Student: The target is small ribosomal subunit protein bS6 from a Clostridiaceae bacterium, and the binder is a nanobody.
Target: MVMNKYETMYIISPTVDDEQGKALVEKFNNLISEHGELEKVEEWGRKKLAYEVQDQKEGYYVLLYFSANPEFPAELERNFKINENILKYLILNKED
Starting nanobody: EVQLVESGGGLVQAGGSLRLSCVASGIYWRNSLYAWYRQPPGNERDWVATIFSSFTEYADSVKGRFTVSRDNAKNTLYLQMNSLEPEDTATYYCWDDDNDIWGQGTLVTVSS

Co-folded model of the target and the binder:
């Protein structure tokens, strides 16, 4: 059994209300827990960038640390991509 | 009171390198997004690089040449600038997103 450690961040649209935002955070926490071990969740909160420039997004920033098999990041990425309220995401393999 | 103080600017020839520092004073260093911006003479302030947790991002104009990093023990943010070009001439600012605080800036002049 091969488990790699990952760190991921995603940004929830600033137009999402608190209840919908909480539901999204729970959705991704549950998704990761179903496919691996969710080790830490850090809600960094609402960030406002002084200027909108390349790849910078205003929104609600969430940071997750987890362990999972190497096939899971592709599934996580798919789940981020299909959700209109996820403005941006990054997944880092801590083993690389 | 939270303050950011940049240093390390100066005059450098094209192709050279400089390392800028941004020292945060005050209680709350951790768990914020930090960024470097620059303001070329007579122009608007432009984004350069961002660091939060293990993630870094760079403007296309500086990718491969600049590296942002931090030393949490010293409450210091760094910008390593290599292969400098005259177009990099600007006042460089660090910025703390959570507190909406800017440093006073440090001038970098790149001569041809």
């Amino acid at each position: 059994m091969v488990m790699n450690k990952y760190e991921t961040m995603y940004i929830i649209s600033p137009t999402v209300d608190d209840e919908q935002g909480k539901a999204l955070v729970e959705k991704f926490n549950n998704l990761i827990s179903e496919h691996g071990e969710l080790e830490k969740v850090e809600e960094w909160g609402r960030k406002k960038l002084a200027y909108e420039v390349q790849d910078q997004k205003e929104g609600y920033y969430v940071l997750l640390y987890f362990s999972a098999n190497p096939e899971f990041p592709a599934e996580l990425e798919r789940n981020f991509k299909i959700n209109e309220n996820i403005l941006k995401y990054l997944i880092l393999n801590k083993e690389d | 009171e939270v303050q950011l103080v940049e240093s390390g600017g100066g005059l450098v020839q094209a192709g050279g390198s400089l390392r800028l520092s941004c020292v945060a004073s005050g209680i709350y260093w951790r768990n914020s997004l930090y960024a470097w911006y620059r303001q070329p003479p007579g122009n608007e302030r432009d984004w350069v690089a961002t660091i939060f947790s293990s993630f870094t991002e760079y403007a296309d104009s500086v990718k491969g040449r600049f590296t942002v990093s931090r030393d949490n023990a010293k409450n210091t943010l760094y910008l390593q600038m290599n292969s400098l070009e005259p177009e990099d001439t600007a006042t460089y600012y660090c910025w703390d997103d959570d507190n909406d605080i800017w440093g006073q800036g440090t001038l970098v002049t790149v001569s041809s």
Every structure and every effect on binding discussed here comes from a prediction model, not a laboratory test, so whether any of these designs really binds is unknown.

Student: Trial 1 makes two swaps, counting residues straight along the chain: N31->R in CDR1 and D97->N in CDR3. What happens?

Tutor: The pair ranks far better than the starting design and becomes the parent. N31 only grazes the target's W44 and K47, whereas R31 lies against W44 and its side chain H-bonds to the backbone of the target's E43. N97 does what D97 did, resting on the target's K47 and H-bonding to the backbone of K48. Arginine's positive charge probably suits this acidic stretch of the target, but the swaps came together, so neither can be given the credit.

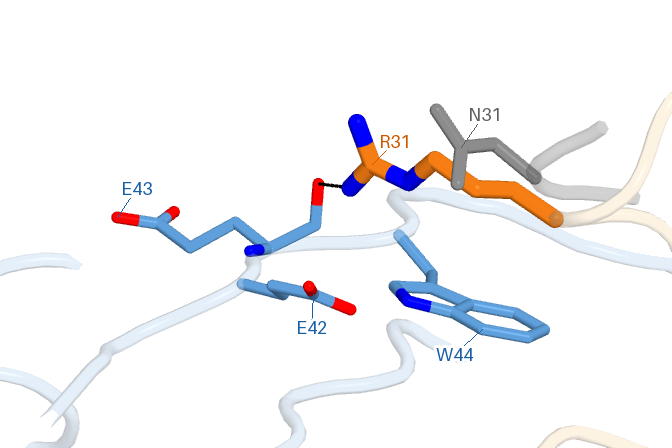
N31->R beside the target's E42, E43 and W44, with the old side chain in gray, the new one in orange and the target's residues in blue. Dashes in these pictures mark polar contacts in a single prediction; the text counts only contacts that most of the models share.

Student: Trial 2 takes that parent and combines S53->D in CDR2 with D98->T in CDR3. How does it fare?

Tutor: It comes out far behind in the prediction, so the parent stays. S53 H-bonds to the target's E7 and Y65 and touches W44, while D98 forms a salt bridge with the target's K47. With both swaps in, the model no longer settles on a way to place the binder. Charge is a likely reason: D53 would bring a negative group towards the acidic E7, and T98 has no charge to offer K47. Which swap matters more is unclear.

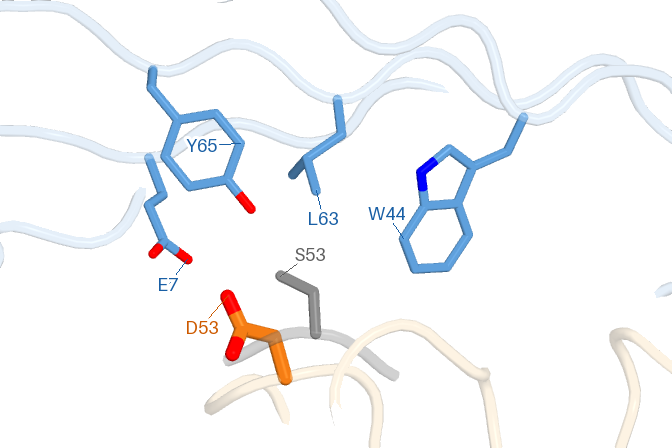
S53->D with the target's E7, W44, L63 and Y65.

Student: Trial 3 stays in CDR2, with F55->D plus E57->T. What does the prediction say?

Tutor: Binding is predicted to be severely impaired, and the parent is kept. F55 sits among the target's E7, T8, M9, L90 and L92. E57 H-bonds to the target's Y51, forms a salt bridge with K88 and rests on L90. The variant gets no reliable placement. A plausible reason is that D55 puts a charge where the target is largely greasy, while T57 gives up the charge that pairs with K88. The trial cannot separate the two.

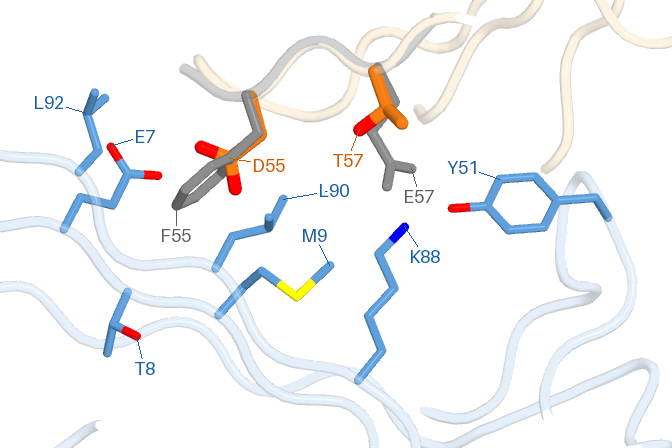
F55->D and E57->T, laid onto the earlier design's pose, with the target's E7, T8, M9, Y51, K88, L90 and L92.

Student: Trial 4 changes four residues at once: F52->I, S54->R and F55->L in CDR2, and D98->E in CDR3. Where does that land?

Tutor: The modelled interface improves, and all four swaps carry forward into a new parent. I52 keeps F52's contacts with the target's M9, W44 and Y61 and adds L63. L55 keeps those of F55 and adds I91. E98 holds the salt bridge with the target's K47. R54 H-bonds to E7 through its backbone, though its charge sits near the target's K94, which is also positive. The reshaped greasy side chains may simply fit this patch better, but no single swap is isolated.

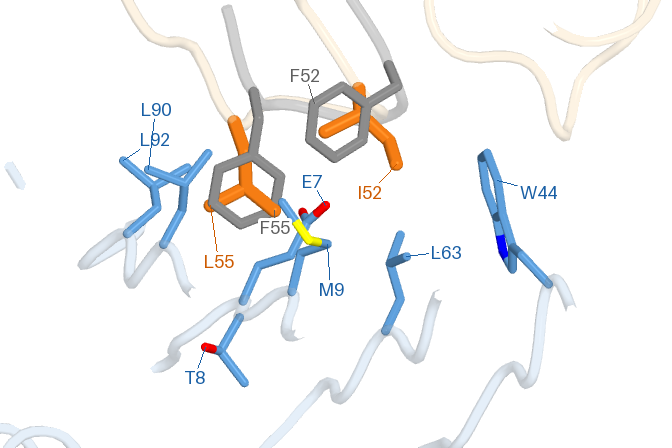
F55->L and F52->I with the target's E7, T8, M9, W44, L63, L90 and L92.

Student: Trial 5 pairs R31->Y in CDR1 with N97->T in CDR3. What is the outcome?

Tutor: It ranks far worse, and the parent is unchanged. R31 lies against the target's W44 and H-bonds to the backbone of E43; N97 rests on K47 and H-bonds to the backbone of K48. The model finds no dependable placement for the double variant. Tyrosine lacks arginine's positive charge beside acidic residues, which may contribute, but N97->T could be just as responsible.

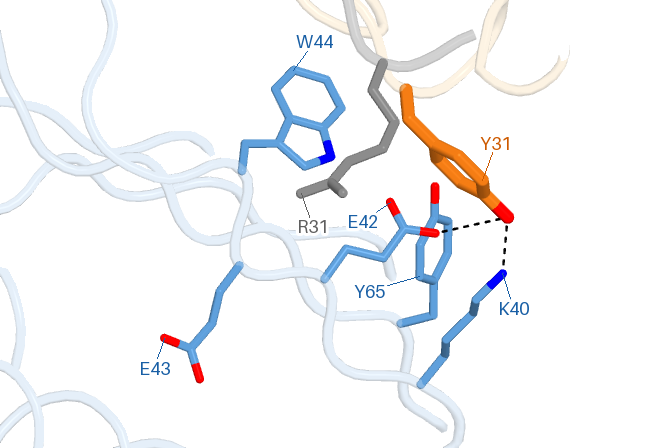
R31->Y with the target's K40, E42, E43, W44 and Y65.

Student: Trial 6 is a single swap in CDR1, S32->A. Does it matter?

Tutor: Yes, it is predicted to diminish binding, though not drastically, so S32 stays in the parent. Both S32 and A32 do no more than graze the target's W44. The losses lie elsewhere: Y37 leaves the target's A50, N97 leaves K47, and D100 leaves K48. The direct contacts at position 32 don't explain why those shift.

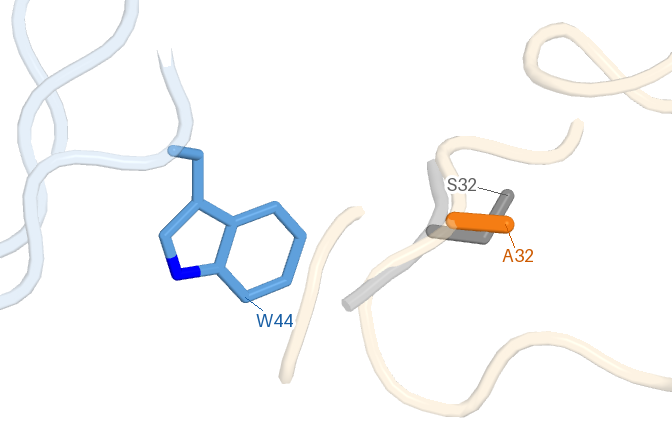
S32->A with the target's W44.

Student: Trial 7 puts L55->K in CDR2 together with N97->Q in CDR3. And the result?

Tutor: The modelled interface deteriorates badly, and the parent holds. L55 nestles against the target's E7, T8, M9, L90, I91 and L92, while N97 H-bonds to the backbone of K48. No trustworthy arrangement comes back for the variant. Lysine's charge is probably costly in so greasy a spot, even with E7 at its edge, although N97->Q clouds the verdict.

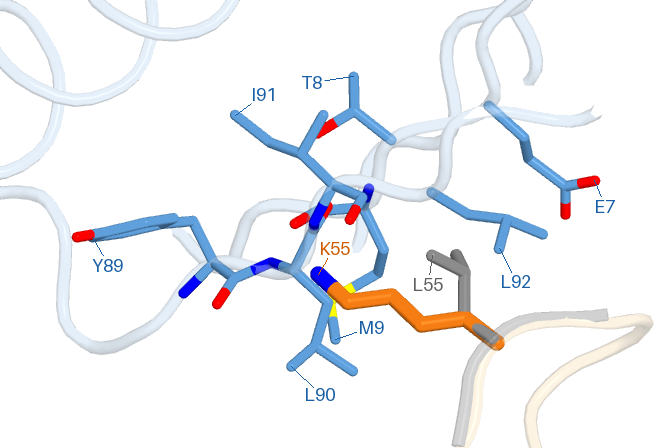
L55->K, laid onto the earlier design's pose, with the target's E7, T8, M9, Y89, L90, I91 and L92.

Student: Trial 8 combines R31->N in CDR1 with L55->R in CDR2. How does it compare with the parent?

Tutor: It falls far behind in the prediction, and neither swap is kept. R31's contacts with the target's E43 and W44 and L55's greasy contacts are all in doubt, because the model cannot place the complex firmly. As with lysine, a charged arginine at 55 is a poor match for the target's M9, L90, I91 and L92. That is an inference, since R31->N came along with it.

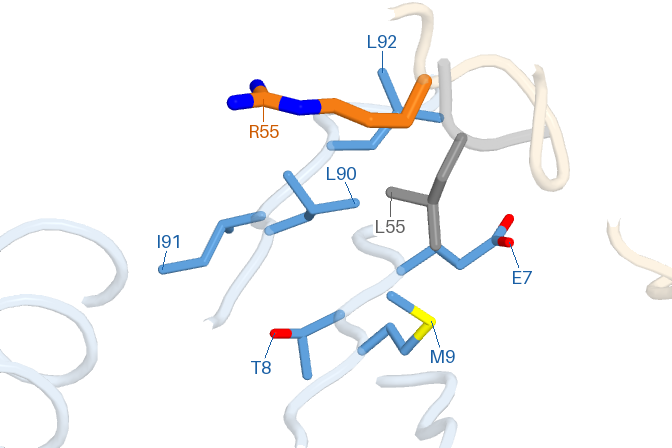
L55->R with the target's E7, T8, M9, L90, I91 and L92.

Student: Trial 9 returns to CDR2 with L55->I plus E57->K. What comes of it?

Tutor: Predicted binding is strongly impaired, and the parent remains. E57 H-bonds to the target's Y51 and forms a salt bridge with K88, and the variant has no settled pose. The likelier problem is K57, which would set one positive charge against another at K88. Isoleucine is still greasy, so its own effect stays open.

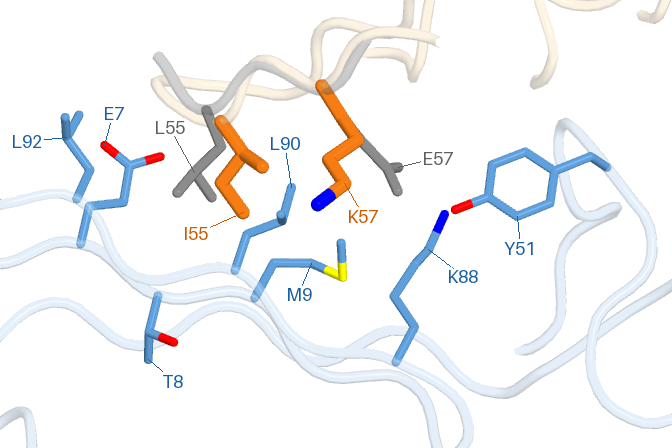
L55->I and E57->K, laid onto the earlier design's pose, with the target's E7, T8, M9, Y51, K88, L90 and L92.

Student: Trial 10 is R30->A alone, in CDR1. Which way does it go?

Tutor: It ranks better, so A30 enters the parent. The contacts don't explain this. Arginine and alanine alike barely reach the target's W44, and the backbone H-bond from R54 to the target's E7 is actually lost. Because the swap is made alone, the predicted gain does belong to it, but its cause stays unknown.

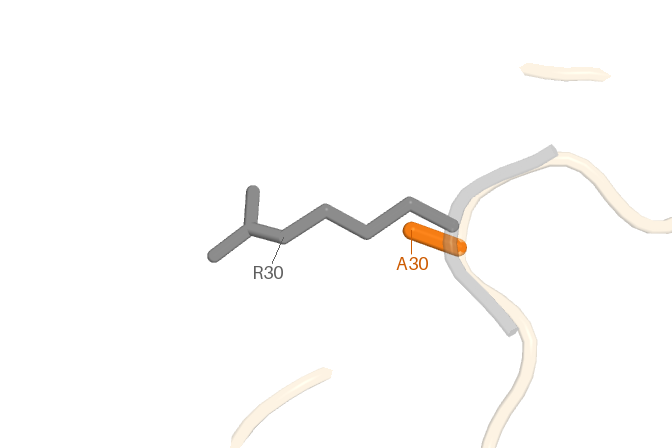
R30->A, with no target residue close enough to be drawn.

Student: Trial 11 makes four swaps: L33->F in CDR1, S53->D in CDR2, and N97->I and E98->D in CDR3. What does the model make of them?

Tutor: The set is predicted to impair binding severely, and none of it is kept. In the parent, L33 touches the target's Y61, S53 H-bonds to E7, N97 H-bonds to the backbone of K48, and E98 pairs with K47. The model offers no firm placement for the variant. D53 again points to negative charge near E7 as a suspect, but four simultaneous swaps leave that unproven.

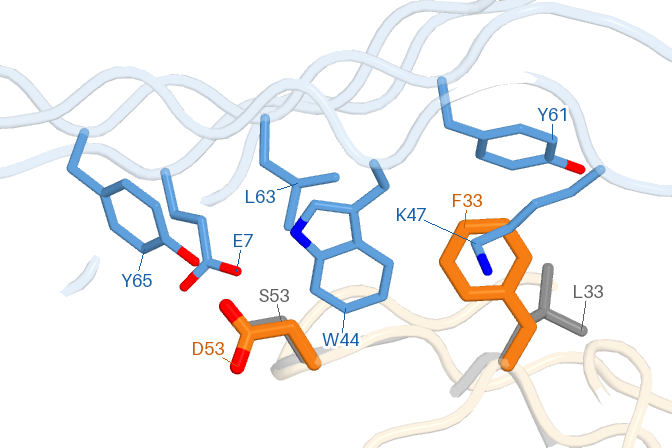
L33->F and S53->D, laid onto the earlier design's pose, with the target's E7, W44, K47, Y61, L63 and Y65.

Student: Trial 12 also changes four: R31->Y in CDR1, T50->S and L55->K in CDR2, and W95->I in CDR3. What is the effect?

Tutor: It ranks far worse, and the parent stands. R31 now lies against the target's E42 and W44, L55 fills its greasy site, and W95 rests on the target's K48 and A50; the binder's T50 hardly meets the target. No stable placement is predicted for the variant. Lysine's charge at 55 is a reasonable suspect, yet the other swaps could share the blame.

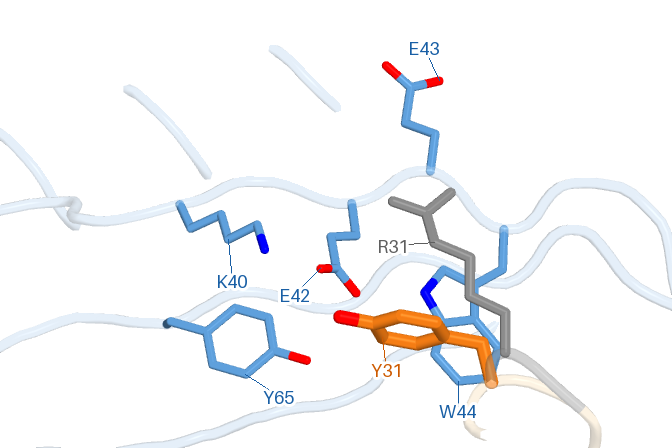
R31->Y, laid onto the earlier design's pose, with the target's K40, E42, E43, W44 and Y65.

Student: Trial 13 tests position 55 by itself, with L55->W. How does it turn out?

Tutor: It comes out far behind, and L55 is retained. W55 touches only the target's K88 and L90, losing E7, T8, M9, I91 and L92. Nearby, I52 loses L63, and E57 no longer rests on K88 or L90. Tryptophan is greasy but probably too large for the space leucine fills, and here the drop can be pinned on one swap.

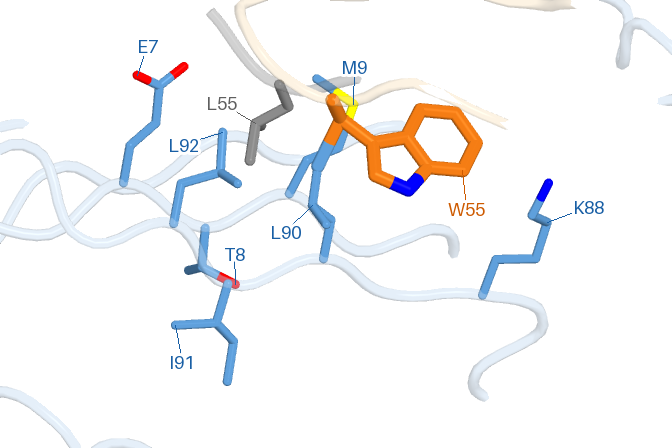
L55->W with the target's E7, T8, M9, K88, L90, I91 and L92.

Student: Trial 14 tries L55->F, also alone. Better or worse than leucine?

Tutor: Worse in the prediction, though by less than tryptophan, so the parent keeps leucine. F55 holds on to the target's E7, T8, M9, L90 and L92 but loses I91. R54 gains a salt bridge with E7, while S53 loses its H-bond to that same residue and I52 loses L63. The larger ring may be disturbing its neighbours.

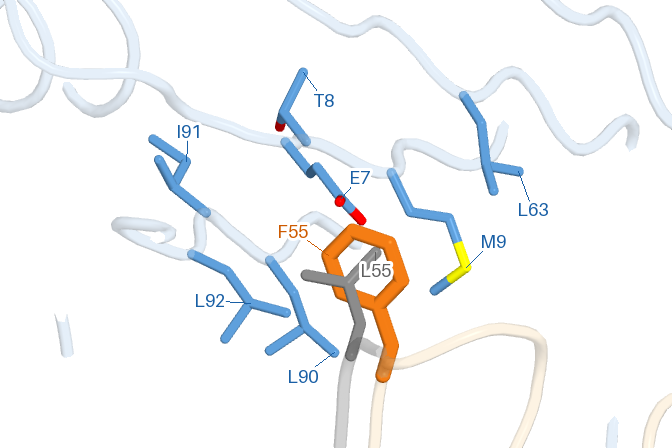
L55->F with the target's E7, T8, M9, L63, L90, I91 and L92.

Student: Trial 15 brings S32->A together with Y34->L, both in CDR1. Any change?

Tutor: Practically none: the modelled interface ranks about level with the parent, which is kept. Residue 32 still just grazes the target's W44, and residue 34 has no steady contact with the target before or after, which fits the flat result. S32->A alone did worse on an earlier parent, so its effect may depend on the surrounding design or be offset by Y34->L.

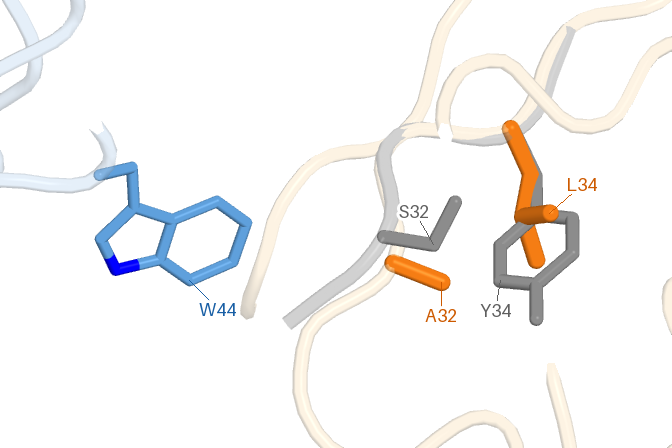
S32->A and Y34->L with the target's W44.

Student: Trial 16 joins Y28->D and A30->E in CDR1 with I52->L and L55->F in CDR2. What is predicted?

Tutor: Binding is predicted to diminish, and the parent is unchanged. L52 loses the target's M9, F55 loses I91 while reaching L63, and E57 no longer rests on K88 or L90. R54 gains a salt bridge with E7, but S53's H-bond there goes. Phenylalanine at 55 ranked worse by itself, so it may account for part of this; the other three shares can't be told apart.

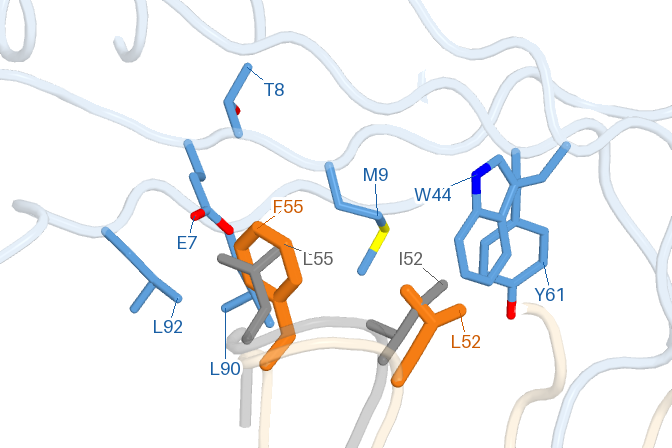
L55->F and I52->L with the target's E7, T8, M9, W44, Y61, L90 and L92.

Student: Which design ends up best overall?

Tutor: The parent set in trial 10, which ranks far better than the starting design. It carries R30->A + N31->R + F52->I + S54->R + F55->L + D97->N + D98->E.
Best design: EVQLVESGGGLVQAGGSLRLSCVASGIYWARSLYAWYRQPPGNERDWVATIISRLTEYADSVKGRFTVSRDNAKNTLYLQMNSLEPEDTATYYCWDNENDIWGQGTLVTVSS

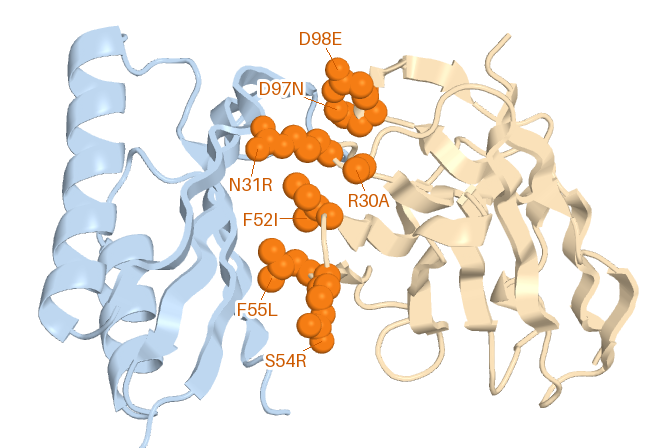
The whole final complex, with the target in pale blue, the binder in pale orange and the side chains that differ from the start as orange spheres.

Student: So what does this target want from a binder?

Tutor: The predictions favor a greasy centre ringed by matched charges. Position 55 matters most clearly: leucine suits the target's M9, L90, I91 and L92, while phenylalanine is worse and tryptophan far worse. Charged residues there appeared only in failing sets, and isoleucine was never tried alone. Position 52 also favors a greasy side chain, with isoleucine in the best design.

Around that centre, keep an acid at 57 for the target's K88 and Y51, an acid at 98 for K47, and D100 for K48. Serine at 53 can H-bond to E7; aspartate there sat in two failing sets. Arginine at 31 suits the acidic stretch by W44, and asparagine at 97 can H-bond to the backbone of K48, though their replacements were always tested in company. Alanine at 30 is favored over arginine for reasons the contacts don't show.

Avoid charge in the greasy centre, oversized rings at 55, negative groups beside E7 and positive ones facing K88. Only the results at 55 for phenylalanine and tryptophan, and at 30 for alanine, rest on clean single swaps; the remaining advice is softer.